The binder covered a surface of the target formed by a helix, a short strand and the loops beside them, where hydrophobic side chains lay among polar and charged ones. The target was a ribosomal protein eL8/eL30/eS12/Gadd45 domain-containing protein from the Mycoplasma mycoides group, and the binder was an antibody Fv. All structures and outcomes described here came from computation, not experiment.

Target sequence: MQKDKLLKAIGMAYTSNNLITGFRLLEEIKLKKVKFVILSSDMGLAQQKKYINKCLSRNIECVFNVLTKQELSKACGKDILVAIGLKDDNFIKLIKSNL

Starting design: VH: EVQLVESGGGLVQPGGSLRLSCAASGFKIFPLVMNWVRQAPGKGLEWVGEITFYDGKYTTHYAESVKGRFTISRDDSKNSLYLQMNSLKTEDTAVYYCARLRSSVVIIYDPAYRKYPWGQGTTVTVSS VL: DIVMTQTPLSLSVTPGQPASISCKSSQSLLNSRGKNLLNWVLQKPGQSPQRLIYEASNRDSGVPDRFSGSGSGTDFTLKISRVEAEDVGVYYCMQTLGLITFGQGTKLEIK

Co-folded model of the target and the binder:
């Protein structure tokens, strides 16, 4: 994993409006409108199980245990981000290549 | 080191019960699908069943040959998988393996999770 | 249930020669992401099973490149380009699209 390149790719996806975040993310997962999800490694256990369950039931690829909330937030220049979703194949490919 | 270790096998009479355990080390079984597979003497591999985390609960599926008699459970805090076998028949005589068989859309970037381990097996003999 | 049919059930091969094992499924093993959920598993004498190939054609870590998997949909093949003594054992195809099922196994022996 090349973490600096990963965080840069996430930041680029964010500034181009290609990240789904916040309460909207869980609804987009339920509707299969996202293709790839990153969960923070330090999110609450109950919340983690909820997201993992939805990703599993929708057959959506889901990564956890890679980035903290602080790392996600820093990459996007925002307050605490718990989880992010992507639907653009090019950003998904770029992010996966750095995992 | 990624490892699965079965225990609890033995000799039982038809109609008896036995509980098998599978301890995982080097990785966490949550949220993975975990499986039991058996192999009768001189025969091929036969899937027994699986347990997964789905819709906020543990969900199980079984082969028709064991449905209603066998129950799979897990304790994620103990990182362990269990097989309760009731109403045992002579055709249940086999080596029983626990294994990780399914790929998951949940990705953990830890080399341990690129492995699909099988345990060493535990022998169950059902005989009069 | 998805039925998995292997041929041959037994194979005797001279060292250094190729071997080929066929596996046919009763229905397509392609999932919604375009992956064939077909695996090859080897059980060496006195050992637990171990996965060799996943998603029809991908070798697991540590598996020699003389092993190759191919096929799609319902027809799959495992090839060993040059059989070695360590390759003896029983080879199973296993699908993970539905409730897991195995082929009958193909016993590979050295002549």
């Amino acid at each position: 994993m090349q973490k600096d390149k990963l965080l840069k790719a996430i930041g680029m996806a964010y500034t181009s409006n290609n990240l789904i975040t916040g309460f909207r993310l869980l609804e987009e997962i339920k509707l299969k409108k996202v293709k790839f999800v990153i969960l923070s490694s330090d999110m609450g256990l109950a919340q983690q199980k909820k997201y993992i369950n939805k990703c599993l039931s929708r057959n959506i690829e889901c990564v956890f245990n890679v980035l903290t909330k602080q790392e996600l937030s820093k990459a996007c220049g925002k307050d605490i981000l718990v989880a992010i979703g992507l639907k653009d194949d090019n950003f998904i490919k770029l992010i996966k290549s750095n995992l | 080191e990624v490892q699965l270790v079965e225990s609890g096998g033995g000799l039982v009479q038809p109609g008896g019960s036995l509980r098998l355990s599978c301890a995982a080390s080097g990785f966490k079984i949550f949220p993975l699908v975990m499986n039991w597979v058996r192999q009768a003497p001189g025969k091929g591999l036969e899937w027994v069943g699986e347990i997964t985390f789905y819709d906020g609960k543990y969900t199980t599926h079984y082969a028709e040959s064991v449905k209603g008699r066998f129950t799979i459970s897990r304790d994620d805090s103990k990182n362990s998988l269990y097989l309760q076998m009731n109403s045992l028949k002579t055709e249940d005589t086999a080596v029983y393996y626990c294994a990780r068989l399914r790929s998951s859309v949940v990705i953990i970037y830890d080399p341990a999770y690129r492995k699909y381990p099988w345990g060493q097996g535990t022998t169950v003999t059902v005989s009069s | 249930d998805i039925v998995m049919t292997q041929t041959p059930l037994s194979l005797s091969v001279t060292p250094g020669q190729p071997a080929s094992i066929s596996c046919k499924s009763s229905q397509s093993l392609l999932n919604s992401r375009g992956k064939n959920l077909l695996n090859w598993v080897l059980q060496k004498p006195g050992q637990s099973p171990q996965r060799l190939i996943y998603e029809a054609s991908n070798r697991d870590s540590g598996v020699p490149d003389r092993f190759s998997g191919s096929g799609s949909g319902t027809d799959f093949t495992l090839k060993i380009s040059r059989v070695e003594a360590e390759d003896v054992g029983v080879y199973y195809c296993m699908q993970t699209l539905g409730l897991i099922t195995f082929g009958q196994g193909t016993k590979l022996e050295i002549k």

Binder residues carry the prefix H: (heavy chain) or L: (light chain), and target residues have none. Numbering is sequential along each chain.

In the starting design, H:Val105 to H:Tyr109 of CDR-H3 ran along the target strand, with backbone hydrogen bonds to Cys62 and Phe64. CDR-H1 and CDR-H2 lay against the helix between Lys49 and Ser57. Each design was made from the running best, initially the starting design, and compared with it.

## Design 1: H:Tyr109

Leucine in place of H:Tyr109 left the ranking about the same. Leucine touched Val63, Val66 and Leu99, as tyrosine had, and H:Val106 gained contact with Cys62. This hydrophobic patch apparently needed neither the aromatic ring nor its hydroxyl. Tyrosine was retained.

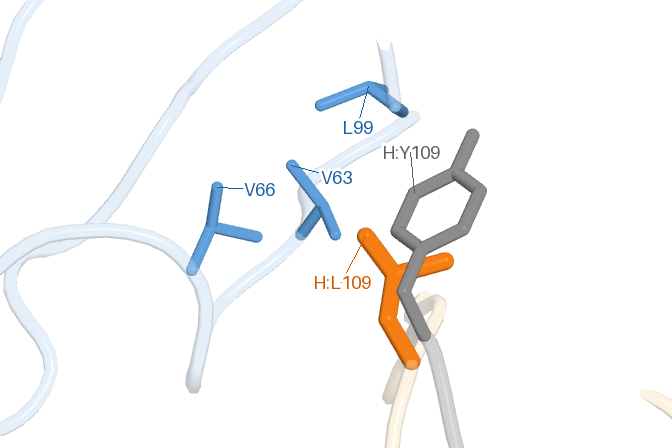
Leucine (orange) in place of H:Tyr109 (gray), with target residues Val63, Val66 and Leu99 in blue. Only one of the repeated predictions is pictured each time, with dashes for its possible hydrogen bonds; the discussion ignores those that don't recur across predictions.

## Design 2: H:Val106

With threonine in place of H:Val106, the design ranked lower and was set aside. Valine had rested against Leu56 and Phe64, whereas the variant could not be placed reliably on the target. Threonine has nearly the shape of valine but exchanges a methyl for a hydroxyl, so the loss may have reflected the cost of a polar group in hydrophobic surroundings.

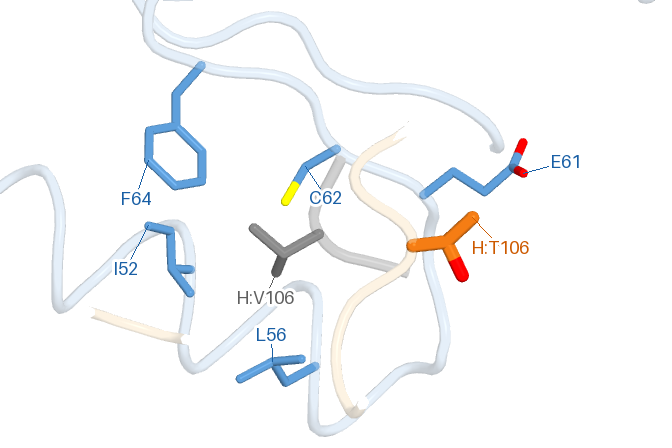
Threonine in place of H:Val106, with Ile52, Leu56, Cys62 and Phe64.

## Design 3: H:Phe53 and H:Ser103

Leucine in place of H:Phe53, together with tyrosine in place of H:Ser103, gave a predicted gain, and both mutations were carried forward. Phenylalanine had lain against Lys49, while leucine met the more hydrophobic Leu56. Serine had lacked a steady partner, but the longer tyrosine formed a hydrogen bond to Glu61.

Nearby, H:Asp55 gained a salt bridge with Lys54, and H:Val106 reached Ile52. The backbone hydrogen bonds from H:Asp55 and H:Gly56 to Asn53 disappeared, as did the contact of H:Ile107 with Glu61. The gain could not be assigned to either mutation alone.

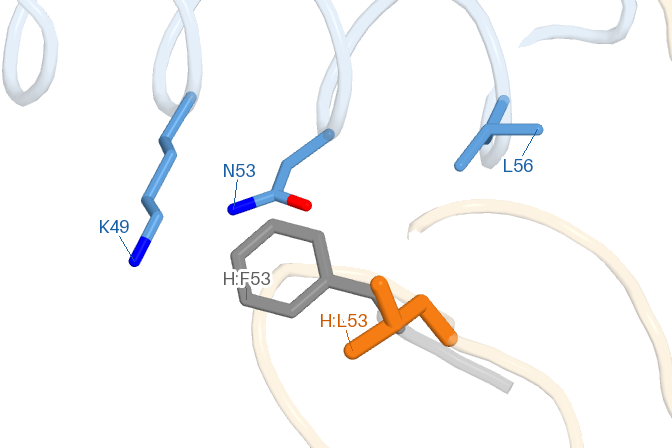
Leucine in place of H:Phe53, with Lys49, Asn53 and Leu56.

## Design 4: H:Phe30

Arginine in place of H:Phe30 scored far below the running best and was not kept. The phenyl ring had covered Lys49 and Ile52, and with arginine no dependable binding geometry emerged. A ring can lie along the hydrocarbon part of a lysine, whereas arginine probably brought an unfavorable positive charge close to it.

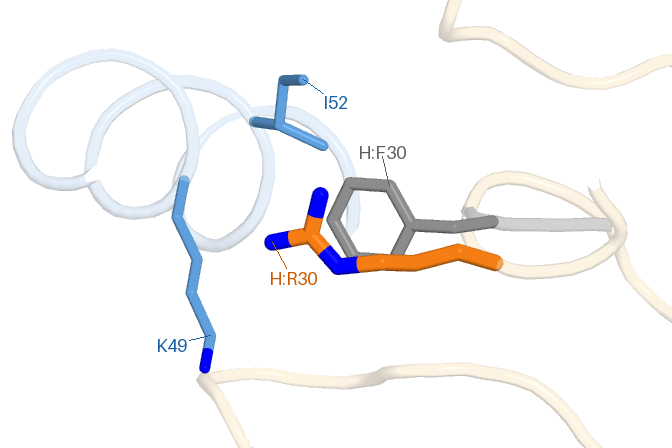
Arginine in place of H:Phe30, with Lys49 and Ile52.

## Design 5: H:Pro31

Asparagine in place of H:Pro31 caused a large predicted loss, so proline stayed. Proline had sat against Ile52, but the position of the variant on the target was uncertain. Proline offers a compact nonpolar surface and restrains the backbone, and asparagine may have given up both advantages.

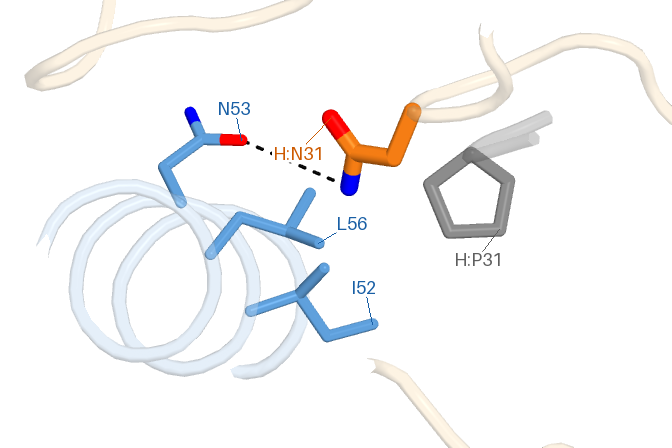
Asparagine in place of H:Pro31, with Ile52, Asn53 and Leu56.

## Design 6: H:Tyr54

With histidine in place of H:Tyr54, predicted affinity rose, and the design became the running best. Both rings touched Ser57, so the differences lay elsewhere. H:Asp55 gained a salt bridge with Arg58, and H:Tyr109 gained a backbone hydrogen bond with Phe64 and contact with Asn65. The smaller ring may have let the loops settle differently, although its own contacts did not explain the result.

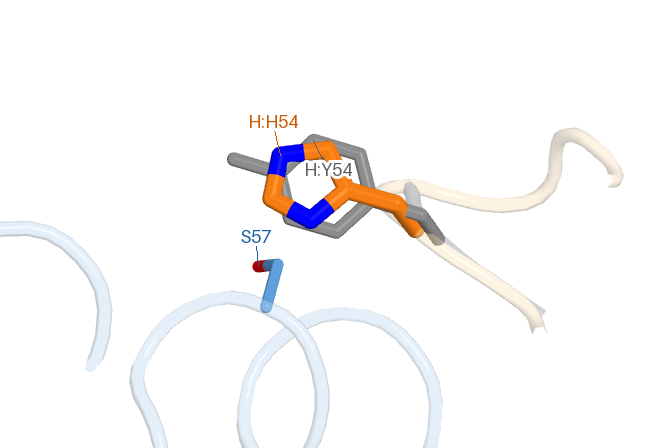
Histidine in place of H:Tyr54, with Ser57.

## Design 7: H:Val106

Isoleucine in place of H:Val106 scored above the running best and was carried forward. It preserved the contacts of valine with Ile52 and Leu56 and also reached Cys62. Isoleucine is likewise nonpolar and branched at the beta carbon, and its extra carbon probably filled the space between helix and strand more completely.

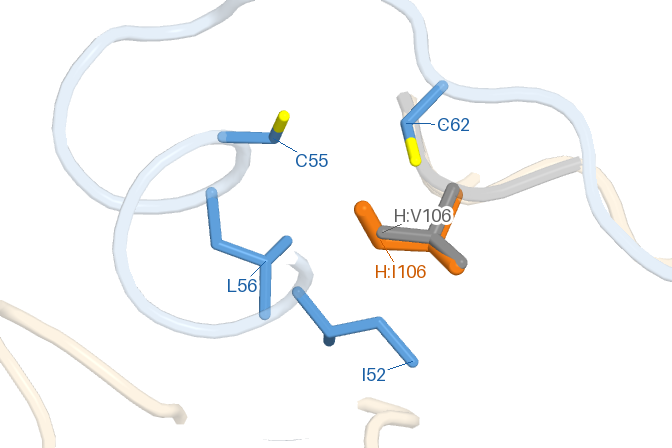
Isoleucine in place of H:Val106, with Ile52, Cys55, Leu56 and Cys62.

## Design 8: H:Pro31

Tryptophan in place of H:Pro31 ranked far lower and was discarded. Like proline, it touched Ile52, and it extended to Phe64 as well. H:Ile107 regained Glu61, but H:Leu53 lost contact with Leu56. The bulky indole may have disturbed neighboring packing, or the loop may have needed the rigidity of proline. Reaching more of the target did not compensate.

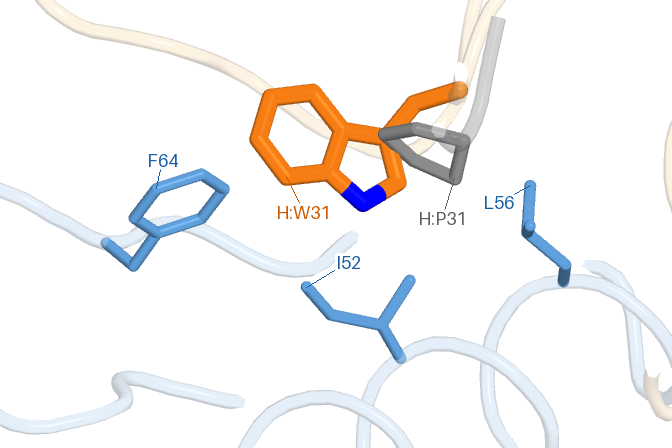
Tryptophan in place of H:Pro31, with Ile52, Leu56 and Phe64.

## Design 9: H:Asp55 and H:Ile106

Tyrosine in place of H:Asp55 was combined with leucine in place of H:Ile106, and predicted affinity fell sharply. Aspartate had made a hydrogen bond to Ser57 and a salt bridge with Arg58, while isoleucine had fitted against Ile52, Leu56 and Cys62. The new complex could not be modelled with confidence. Loss of the negative charge, altered branching or both could have been responsible, and neither mutation was kept.

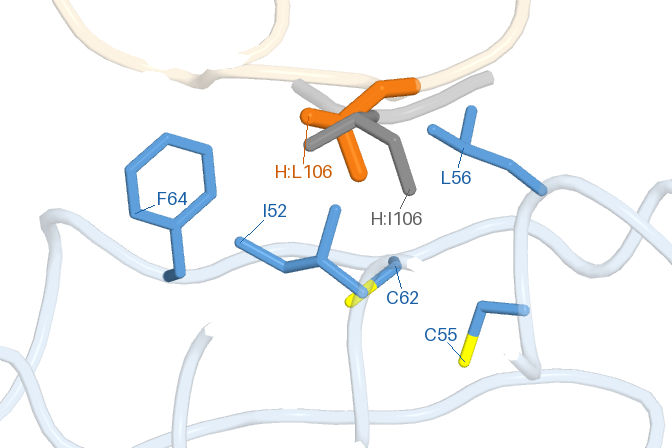
Leucine in place of H:Ile106, with Ile52, Leu56, Cys62 and Phe64.

## Design 10: H:Phe30

Threonine in place of H:Phe30 produced a large predicted loss, leaving the running best unchanged. The variant had no well-defined placement, so its contacts were unknown. A short polar side chain probably could not replace the broad surface that phenylalanine had presented to Lys49 and Ile52, suggesting that charge was not the only concern at this position.

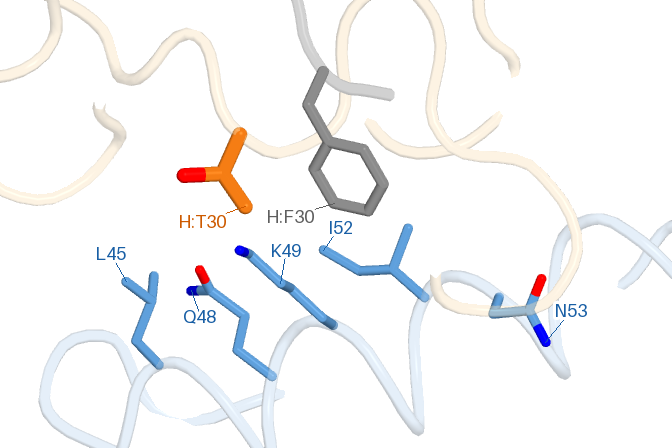
Threonine in place of H:Phe30, with Leu45, Gln48, Lys49, Ile52 and Asn53.

## Design 11: H:Ile108

The design with asparagine in place of H:Ile108 ranked higher and became the running best. Asparagine maintained the contact that isoleucine had made with Phe64 and added a hydrogen bond to Asn65. Meanwhile, H:Tyr109 gave up its packing and backbone hydrogen bond with Asn65. An amide appeared to suit this boundary between an aromatic and a polar target residue.

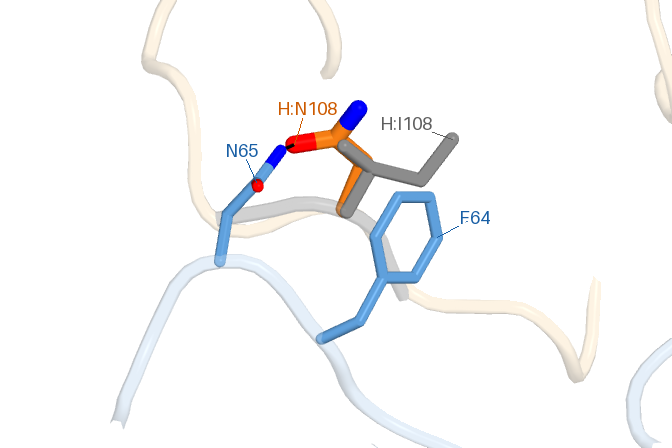
Asparagine in place of H:Ile108, with Phe64 and Asn65.

## Design 12: H:Val105 and H:Tyr109

Asparagine in place of H:Val105, paired with proline in place of H:Tyr109, scored below the running best, and both were dropped. Asparagine kept the contacts of valine with Leu56, Asn59, Ile60, Glu61 and Cys62, adding hydrogen bonds to the backbone of Cys55 and Ile60. Proline held Val63 and Val66 and gained Asn65, but lost Leu99 and the backbone hydrogen bond with Phe64. Elsewhere, H:Ile107 touched Glu61 and L:Arg33 formed a hydrogen bond to Asn59.

Proline has no backbone NH to donate, which may have weakened pairing with the strand. Burying the asparagine amide could also have been costly, and the two effects were not separable.

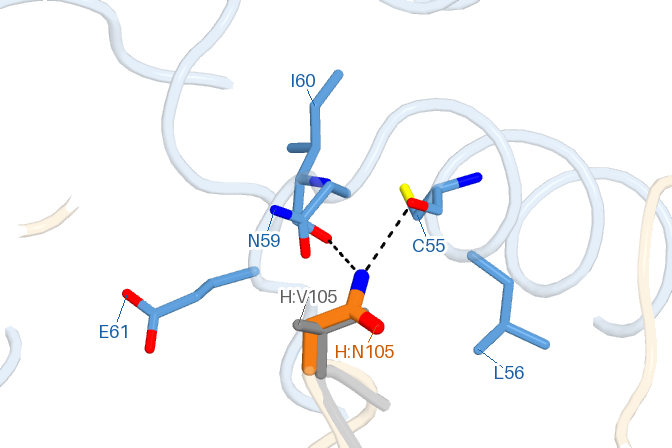
Asparagine in place of H:Val105, with Cys55, Leu56, Asn59, Ile60 and Glu61.

## Design 13: H:Ile106

With proline in place of H:Ile106, predicted affinity fell steeply, and isoleucine was retained. Isoleucine had by then contacted Ile52, Leu56, Cys62 and Phe64, whereas no trustworthy arrangement was found for the variant. Proline probably filled this site poorly and may have distorted the backbone between H:Val105 and H:Ile107, both of which had paired with the target strand.

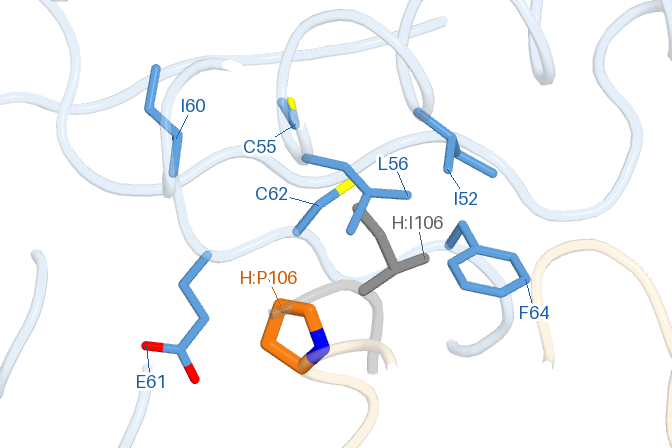
Proline in place of H:Ile106, with Ile52, Leu56, Cys62 and Phe64.

## Design 14: H:Asp55 and H:Tyr103

Asparagine in place of both H:Asp55 and H:Tyr103 ranked about level with the running best, which stayed as it was. H:Asn55 only grazed Ser57, without the former hydrogen bond or the salt bridge with Arg58. H:Asn103 lost the hydrogen bond to Glu61 and found no stable partner. Packing against Glu61 passed from H:Val105 to H:Ile107. These polar interactions may have contributed little overall, perhaps because water competes for such groups, although opposing effects of the mutations could not be excluded.

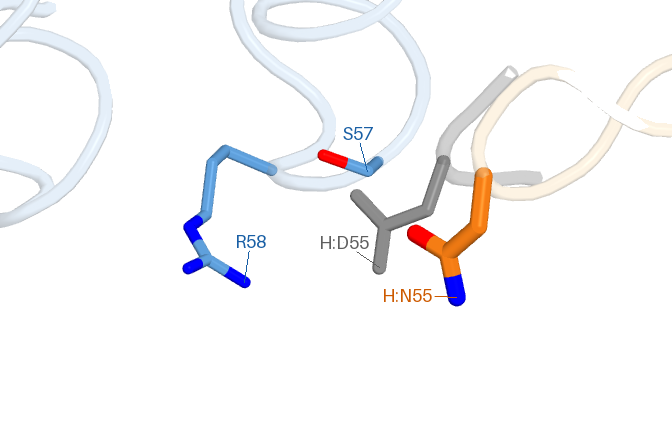
Asparagine in place of H:Asp55, with Ser57 and Arg58.

## Design 15: H:Pro31

Serine in place of H:Pro31 gave a predicted loss and was not adopted. Proline had nestled against Ile52 and Leu56, which serine only brushed. Since asparagine and tryptophan had also ranked lower, the position seemed to favor the particular shape or backbone restraint of proline.

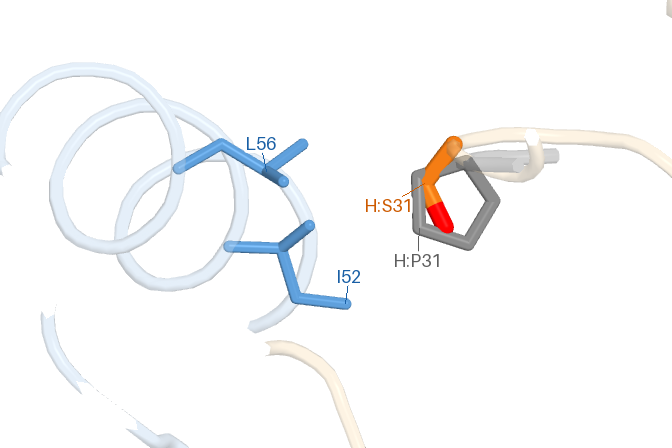
Serine in place of H:Pro31, with Ile52 and Leu56.

## Design 16: H:Phe30

Arginine in place of H:Phe30, now tested in a later background, ranked lower and was rejected, although the loss was smaller than in design 4. Packing against Lys49 and Ile52 gave way to a positive charge near Lys49, and H:Pro31 also lost Ile52. This was consistent with charge repulsion adding to a loss of nonpolar contact.

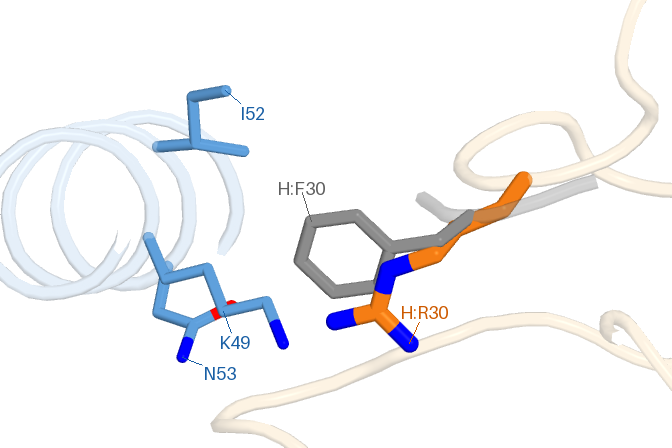
Arginine in place of H:Phe30, with Lys49, Ile52 and Asn53.

## The final design and the preferences of the target

Design 11 was the best overall, ranking far higher than the start, with a confidently predicted interface. It differed from the start by H:Leu53, H:His54, H:Tyr103, H:Ile106 and H:Asn108.

Final design: VH: EVQLVESGGGLVQPGGSLRLSCAASGFKIFPLVMNWVRQAPGKGLEWVGEITLHDGKYTTHYAESVKGRFTISRDDSKNSLYLQMNSLKTEDTAVYYCARLRYSVIINYDPAYRKYPWGQGTTVTVSS VL: DIVMTQTPLSLSVTPGQPASISCKSSQSLLNSRGKNLLNWVLQKPGQSPQRLIYEASNRDSGVPDRFSGSGSGTDFTLKISRVEAEDVGVYYCMQTLGLITFGQGTKLEIK

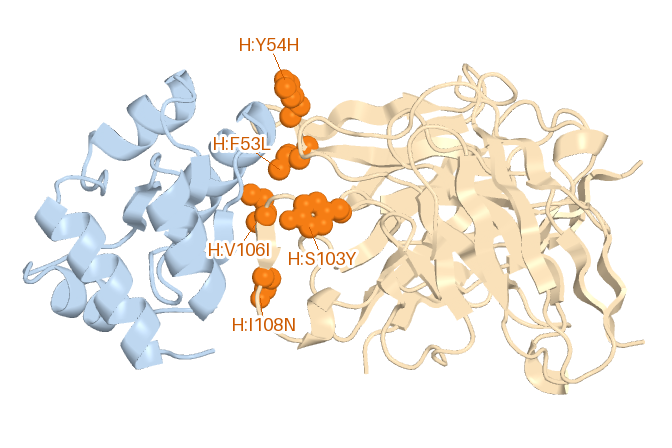
The final complex, with the target in pale blue, the binder in pale orange and side chains that differ from the start as orange spheres.

The predictions favored a binder that paired its backbone with the target strand and covered the adjacent helix with nonpolar side chains. H:Val105, H:Ile107 and H:Tyr109 supplied the backbone hydrogen bonds to Cys62 and Phe64, while the light chain contributed only through L:Arg33, at Asn59. Between helix and strand, H:106 favored a beta-branched hydrophobic residue, with isoleucine above valine. Against the helix, phenylalanine at H:30 and proline at H:31 outranked every replacement tried.

Toward the edges, the predictions preferred histidine to tyrosine at H:54 and a hydrogen-bonding amide at H:108, and accepted tyrosine or leucine at H:109. H:Leu53 and H:Tyr103 were supported only as a pair, and the polar contacts of H:55 and H:103 could be given up together with little change. The changes to avoid were a positive or small polar residue at H:30, polar or bulky replacements for H:Pro31, and a hydroxyl or proline at H:106.